Researcher: The target is an HTH arsR-type domain-containing protein.

Target sequence: MIPSEWSGTSGIFVALGDEQRQRILLSFEPDERMHITQIVAASTLSRSAVNHHLKVLRDSGVLQSEKVGKEVYFWINKEVMQDALTKVLNYIDTQI

Starting minibinder: SNADIYGILKMIGTVIFVLEVKAAIEAAGGDPEKAARAIPKIWEPWLAGNRIVEKLFGPPDKPNPEDDKLTDDQNNKKWAREIGADDDDQ

Computed backbone of the complex, before any changes:
Amino acid sequence: MIPSEWSGTSGIFVALGDEQRQRILLSFEPDERMHITQIVAASTLSRSAVNHHLKVLRDSGVLQSEKVGKEVYFWINKEVMQDALTKVLNYIDTQI
Amino acid sequence: SNADIYGILKMIGTVIFVLEVKAAIEAAGGDPEKAARAIPKIWEPWLAGNRIVEKLFGPPDKPNPEDDKLTDDQNNKKWAREIGADDDDQ
Repeated sequence: MIPSEWSGTSGIFVALGDEQRQRILLSFEPDERMHITQIVAASTLSRSAVNHHLKVLRDSGVLQSEKVGKEVYFWINKEVMQDALTKVLNYIDTQI
Repeated sequence: SNADIYGILKMIGTVIFVLEVKAAIEAAGGDPEKAARAIPKIWEPWLAGNRIVEKLFGPPDKPNPEDDKLTDDQNNKKWAREIGADDDDQ
């Protein structure tokens, strides 16, 4: 049924499979670190909705975060997304 | 379980979406404007499917409406606490 090599990747696709989370991710320039206030300002969503989506993205590993001084920044973890998509493409190439 | 079904359906939907976008780009023959016109017709049903999967199997977690009362500074401090470090230095 579900390949065992996919067992750790479903969380990535849950995180990516929402229009609003996709729009948030698209607001990042390549390799950009965005302050939490920039992310909220760039979105049409309420602060509470943005916070919710950021939590889902961070918990999945799609976004990473850190505190620099007093300021919180986020950035895209490109490698985790590439790895998840590569596993799906490899499955398609070998099993379909 | 619903959590397992939810993850599986999101993965399957994403695979189908990626395959349809790849086919549309190939059919466009490297013409980005043809691809751009075709992709919304793939995107809309995929989003509709995601909303159905979310409604039927999604986790119950919801936005915390109290966050809408926070200032930008308070929101930043909330996130600093949540990532495991709250440094109030000036």

Modeller: All structures and effects on binding here are computed rather than measured, reflecting how a structure prediction model judges the interface.

Researcher: The first candidate makes the binder substitutions P65N and D68Q. What do the original residues touch, and what happens?

Modeller: Pro65 grazes target Ser48, while Asp68 hydrogen-bonds to that serine and to the target backbone at Arg47 and Ser48. The modelled interface deteriorates, and the binder cannot be placed reliably. Longer, uncharged glutamine may fit those backbone groups less well than aspartate. The starting design remains the incumbent.

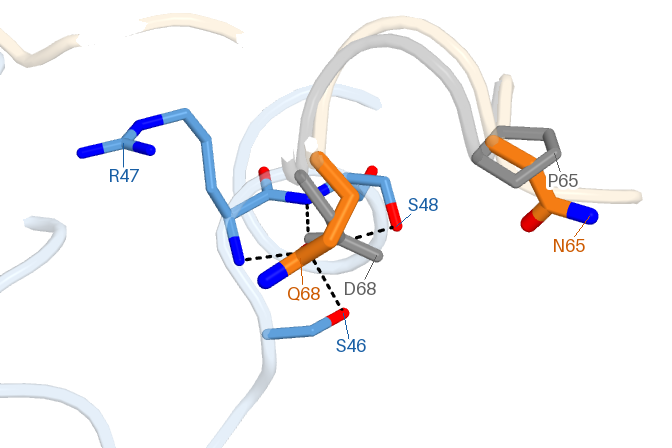
D68Q and P65N, with old side chains gray, new ones orange, and target Ser46, Arg47 and Ser48 blue. The close-ups each come from a single predicted structure, whose polar contacts are dashed; the text follows the consensus of the predictions, so the two can differ.

Researcher: What about L47Y with N75S?

Modeller: Binder Leu47 rests against target Glu19; Asn75 lies against target Arg47 and hydrogen-bonds to target Asn51. This candidate comes out far behind in the prediction, with no trustworthy placement. Serine may be too short to reach Asn51, though the tyrosine could also be responsible.

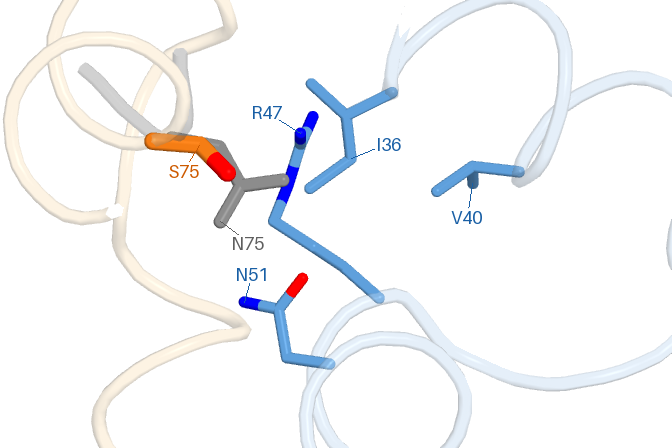
N75S with target Ile36, Val40, Arg47 and Asn51.

Researcher: And D68F with E82A?

Modeller: Binder Asp68 makes its hydrogen bonds around target Ser48, and Glu82 only brushes target Arg58. The pair is computed to be highly unfavorable. No dependable structure emerges, but a phenylalanine side chain cannot supply those hydrogen bonds, a plausible cause.

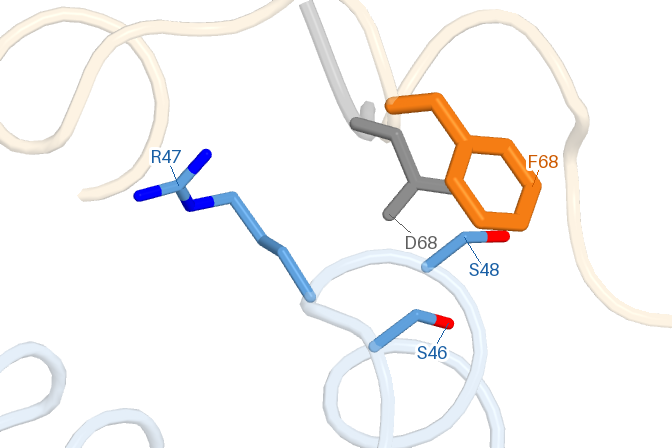
D68F beside target Ser46, Arg47 and Ser48.

Researcher: How does G7A fare with P65N?

Modeller: Gly7, in the binder's first helix, lightly touches target Ser10 and Val14; Pro65 skims target Ser48. The modelled interaction gets weaker. Ala7 grazes target Ile2 and Ser10, Asn65 stays by Ser48, and some packing appears elsewhere. These contacts do not explain the decline.

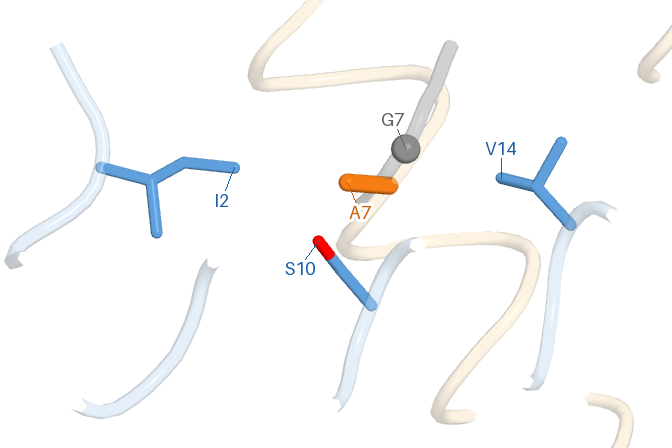
G7A near target Ile2, Ser10 and Val14.

Researcher: What do K10A and W43Y do?

Modeller: Binder Lys10 contacts target Phe13 and Val14 and hydrogen-bonds to the backbone of target Gly17. Trp43, in the binder's second helix, just reaches target Gln22. The modelled interface improves, making this the incumbent. Ala10 keeps only Val14, while Tyr43 lies against Gln22 and hydrogen-bonds to it. Binder Trp46 moves from Gln22 to Gly17. The new polar contact may help, but neither substitution is isolated.

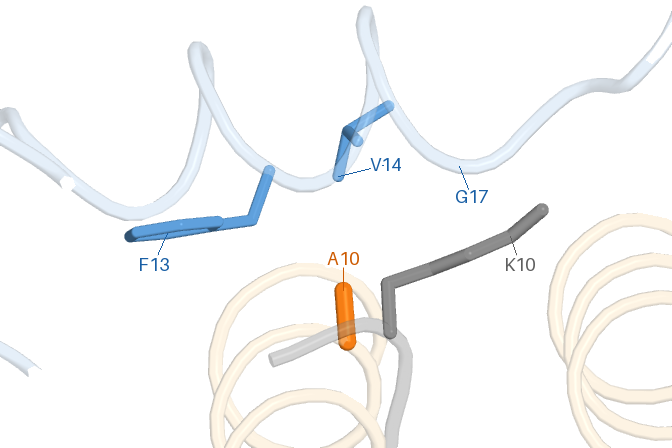
K10A with target Phe13, Val14 and Gly17.

Researcher: From there, what about A10Q and P63G?

Modeller: Binder Ala10 touches target Val14, and loop residue Pro63 sits against target Ser48, Ala49 and His52. The pair is predicted to destabilize the complex. Gln10 retains Val14, but Gly63 only brushes His52. Glycine probably gives up packing and loosens the loop.

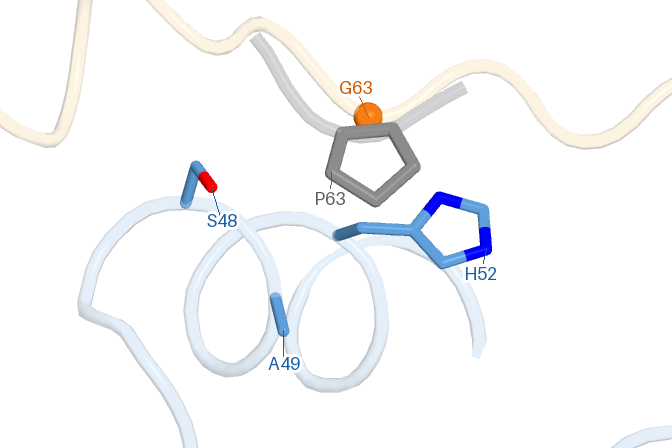
P63G beside target Ser48, Ala49 and His52.

Researcher: And K62T with L70M?

Modeller: Both sit in binder loops: Lys62 grazes target His52, and the Leu70 backbone hydrogen-bonds to target Arg47. The prediction is essentially unchanged, so the incumbent stays. Both contacts persist, as seems reasonable for a glancing touch and a bond that needs no particular side chain.

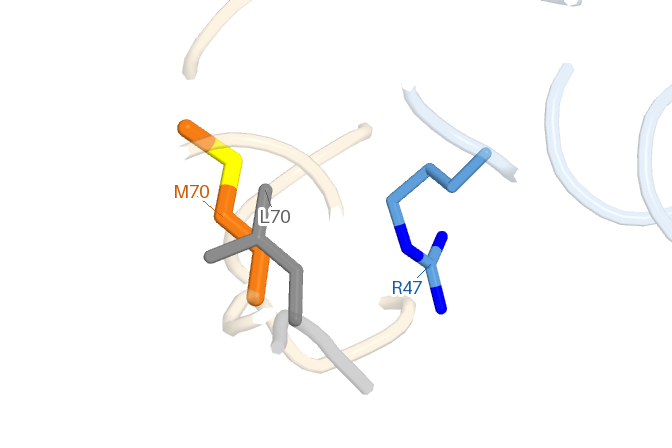
L70M with target Arg47.

Researcher: What happens with K62P and N75I?

Modeller: Binder Lys62 is at the edge of target His52; Asn75, in the fourth helix, engages target Arg47 and Asn51. The candidate comes out behind in the prediction. Pro62 still skims His52, which gains a hydrogen bond from the binder's Asp61 backbone. Ile75 contacts target Ile36 and Arg47 but loses the Asn51 bond, suggesting that hydrophobic packing does not replace it.

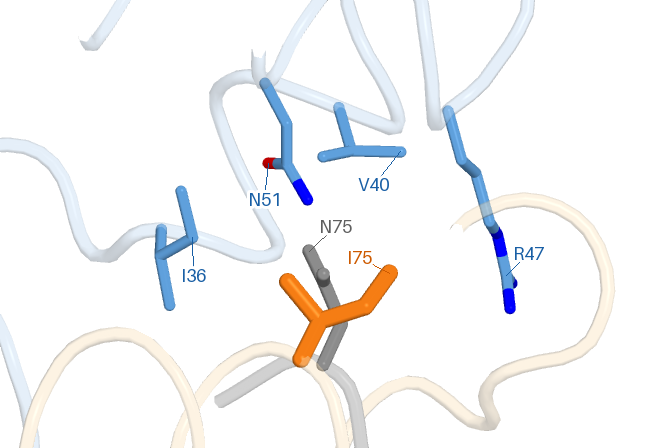
N75I among target Ile36, Val40, Arg47 and Asn51.

Researcher: How about L47H with N75Y?

Modeller: These replace the leucine against target Glu19 and the asparagine bonded to target Asn51. The modelled interface deteriorates sharply, leaving the binder's position uncertain. Tyrosine may crowd a site suited to a small amide, although histidine's share is unknown.

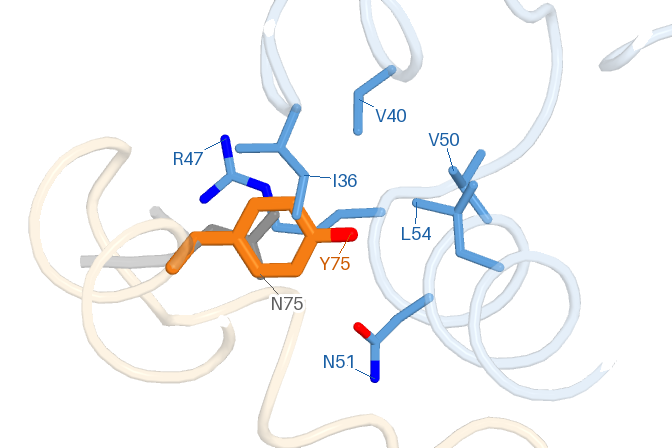
N75Y with target Ile36, Val40, Arg47, Val50, Asn51 and Leu54.

Researcher: And G58A with N64D?

Modeller: In the binder loop, Gly58 has no consistent target partner and Asn64 scarcely reaches target Ser48. The candidate comes out about level in the prediction and is not kept. The replacements behave similarly, and binder Asp61 gains contact with target His52. Both positions appear peripheral.

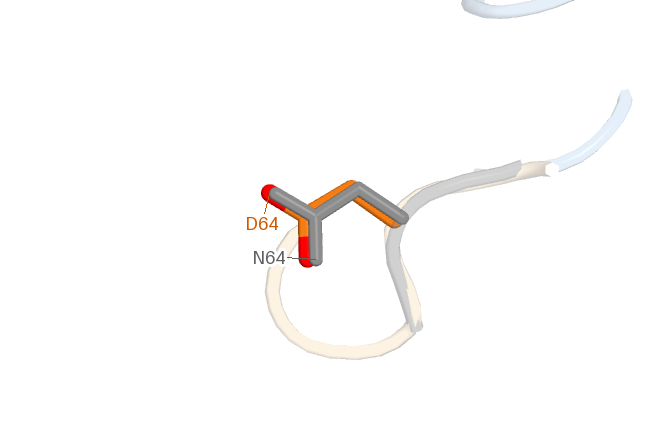
N64D, with no target residue near enough to draw.

Researcher: What about Y43W together with P63G?

Modeller: Binder Tyr43 bonds to target Gln22, and Pro63 meets target Ser48, Ala49 and His52. The modelled interaction gets much weaker. Trp43 preserves both packing and hydrogen bonding with Gln22, whereas Gly63 only grazes Ser48 and His52. That points tentatively to glycine again, and a new salt bridge from binder Glu54 to target Arg21 apparently cannot compensate.

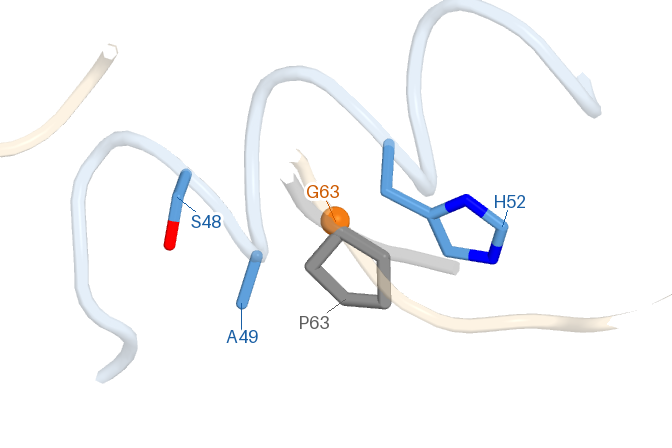
P63G near target Ser48, Ala49 and His52.

Researcher: How do N75K and G84Y fare?

Modeller: Binder Asn75 contacts target Arg47 and Asn51; loop residue Gly84 has no regular partner. The pair is computed to be strongly unfavorable, and no reliable arrangement results. Lysine would put positive charge beside Arg47. Every replacement of Asn75 accompanies a decline, suggesting that its amide matters, though each comes with another substitution.

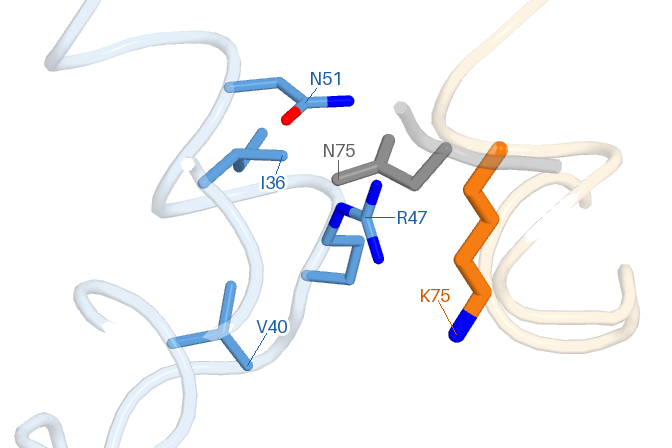
N75K with target Ile36, Val40, Arg47 and Asn51.

Researcher: And L19V with Y43T?

Modeller: Leu19, in the binder's first helix, touches target Ile92, while Tyr43 bonds to target Gln22. The modelled interface deteriorates. Val19 keeps Ile92, but Thr43 has no lasting target contact, probably because it is too short to reach Gln22.

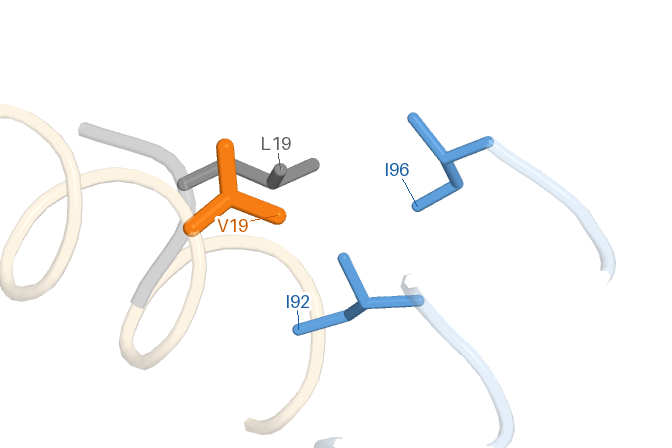
L19V beside target Ile92 and Ile96.

Researcher: What follows from L47F and E54V?

Modeller: In the binder's second helix, Leu47 meets target Glu19 and Glu54 lies near the similarly charged target Asp18. The pair is predicted to destabilize the complex greatly. Neither new residue holds a target contact, and the binder shifts, its first helix losing contacts with target Ile2, Trp6 and Val14 and gaining others around Gln22, Leu25 and Leu26. Tyrosine, histidine and phenylalanine at binder position 47 all accompany large declines, so rings may fit poorly there.

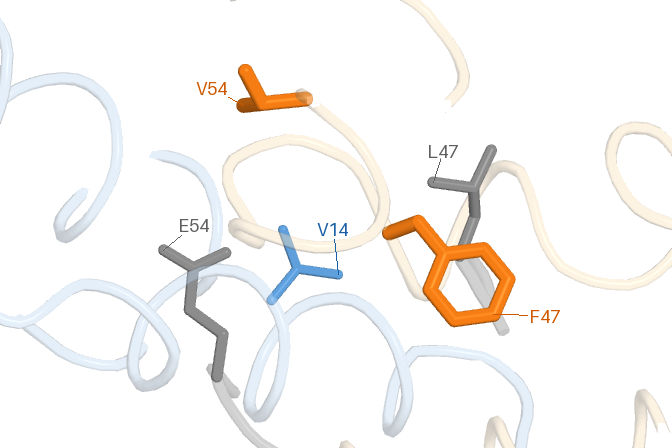
L47F and E54V with target Val14, the old binder overlaid on the new pose.

Researcher: What about A10S and L70Y?

Modeller: Binder Ala10 touches target Val14, and Leu70 bonds through its backbone to target Arg47. The computed effect is roughly neutral, and the incumbent stays. Ser10 and Tyr70 preserve these contacts, again suggesting that position 70 contributes mainly its backbone.

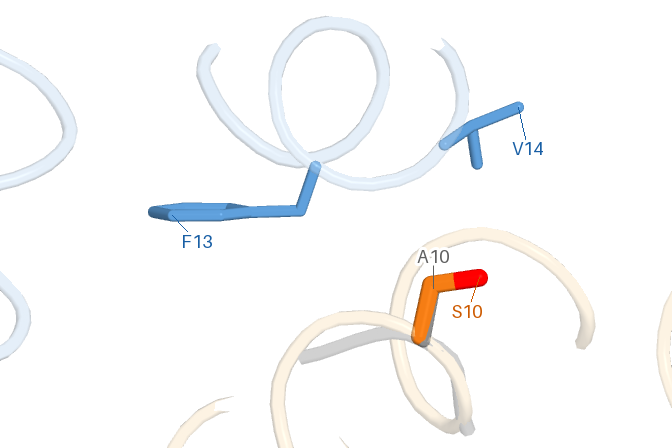
A10S with target Phe13 and Val14.

Researcher: And L19A with P63S?

Modeller: Binder Leu19 contacts target Ile92; Pro63 contacts target Ser48, Ala49 and His52. This candidate comes out ahead in the prediction and becomes the incumbent. Ala19 retains Ile92, and Ser63, unlike glycine, stays packed against His52. Binder Val15 gains target Tyr91, Val18 gains target Val88, and Lys22 forms a salt bridge with target Asp93. Alanine may let the first helix settle closer, but the two substitutions cannot be separated.

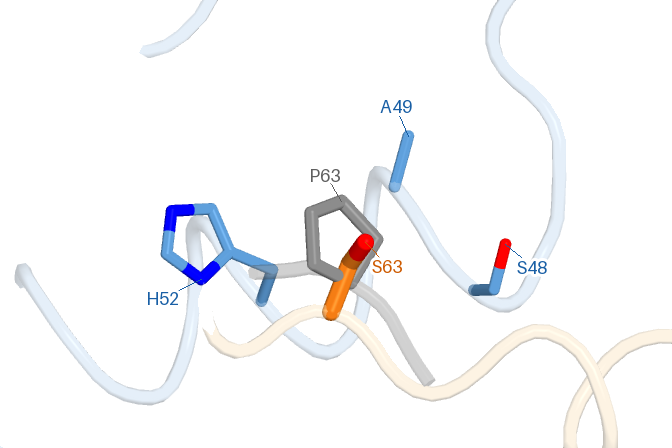
P63S beside target Ser48, Ala49 and His52.

Researcher: How do T14S and K78G compare with that?

Modeller: Binder Thr14 rests against target Phe13, and Lys78 brushes target Asn51. The modelled interaction becomes far weaker. Ser14 hardly reaches Phe13, Gly78 loses contact, and the binder shifts, giving up contacts with target Thr9, Ile92 and Lys67. Losing threonine's methyl group may cost packing, while glycine may loosen the fourth helix.

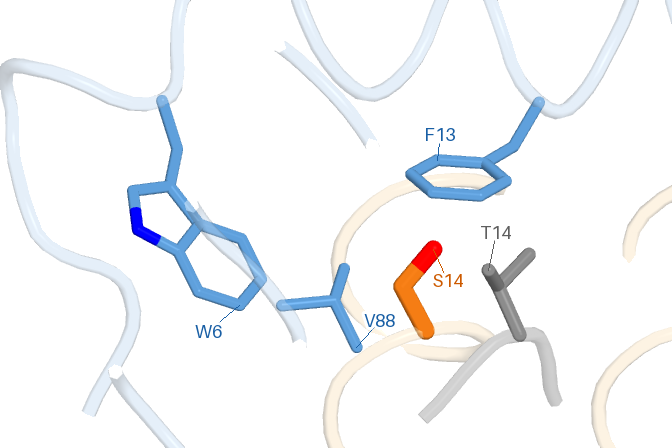
T14S with target Trp6, Phe13 and Val88.

Researcher: What about G7S with W79P?

Modeller: Binder Gly7 grazes target Ser10. Trp79 nestles among target Ile36, Asn51, Leu54, Lys55, Arg58, Val72 and Phe74, and hydrogen-bonds to Asn51. The candidate falls far behind in the prediction, without a credible placement. Proline probably both empties that pocket and disrupts the binder's fourth helix.

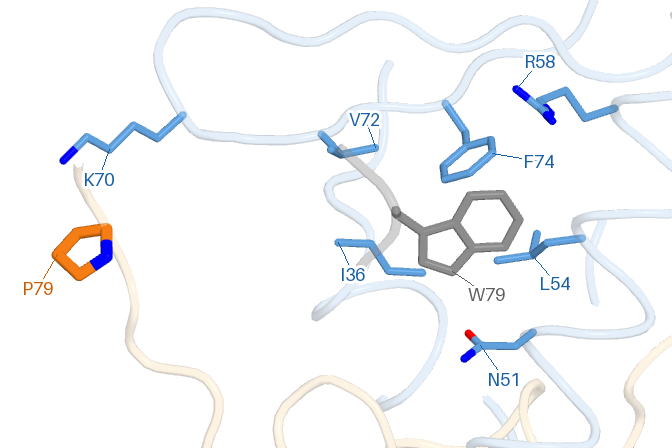
W79P overlaid on the earlier design's pose, with target residues including Ile36, Asn51, Leu54, Val72 and Phe74.

Researcher: Which design is best overall?

Modeller: The one carrying K10A, L19A, W43Y and P63S. It comes out far ahead of the start in the prediction, with a confidently modelled interface.

Final sequence: SNADIYGILAMIGTVIFVAEVKAAIEAAGGDPEKAARAIPKIYEPWLAGNRIVEKLFGPPDKSNPEDDKLTDDQNNKKWAREIGADDDDQ

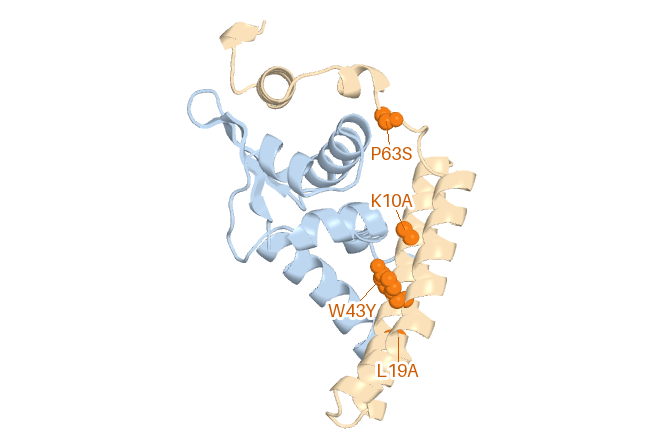
The final complex, with the target pale blue, the binder pale orange, and side chains that differ from the start as orange spheres.

Researcher: What does this target want from a binder?

Modeller: The predictions favor a largely hydrophobic first helix, with binder Met11, Thr14, Val15 and Val18 covering the target surface around Trp6, Phe13, Val88 and Ile92, and Lys22 pairing with target Asp93. Small residues suit binder positions 10 and 19. In the second helix, they favor an aromatic hydrogen-bonding residue at 43 that reaches target Gln22, and leucine at 47.

Elsewhere they favor binder Trp79 in its pocket, supported by short polar side chains: Asp68 at target Ser48, Asp72 at target Arg47, Asn75 at target Asn51, and Asn76 at the backbone of target Lys70 and Val72. Serine or proline at binder position 63 maintains contact with target His52, while positions 58, 64 and 70 appear tolerant.

They disfavor replacing binder Asp68 or Asn75, rings at 47, a short side chain at 43, glycine at 63, and helix breakers at 78 or 79. Because the substitutions come in pairs, each of these preferences remains an inference.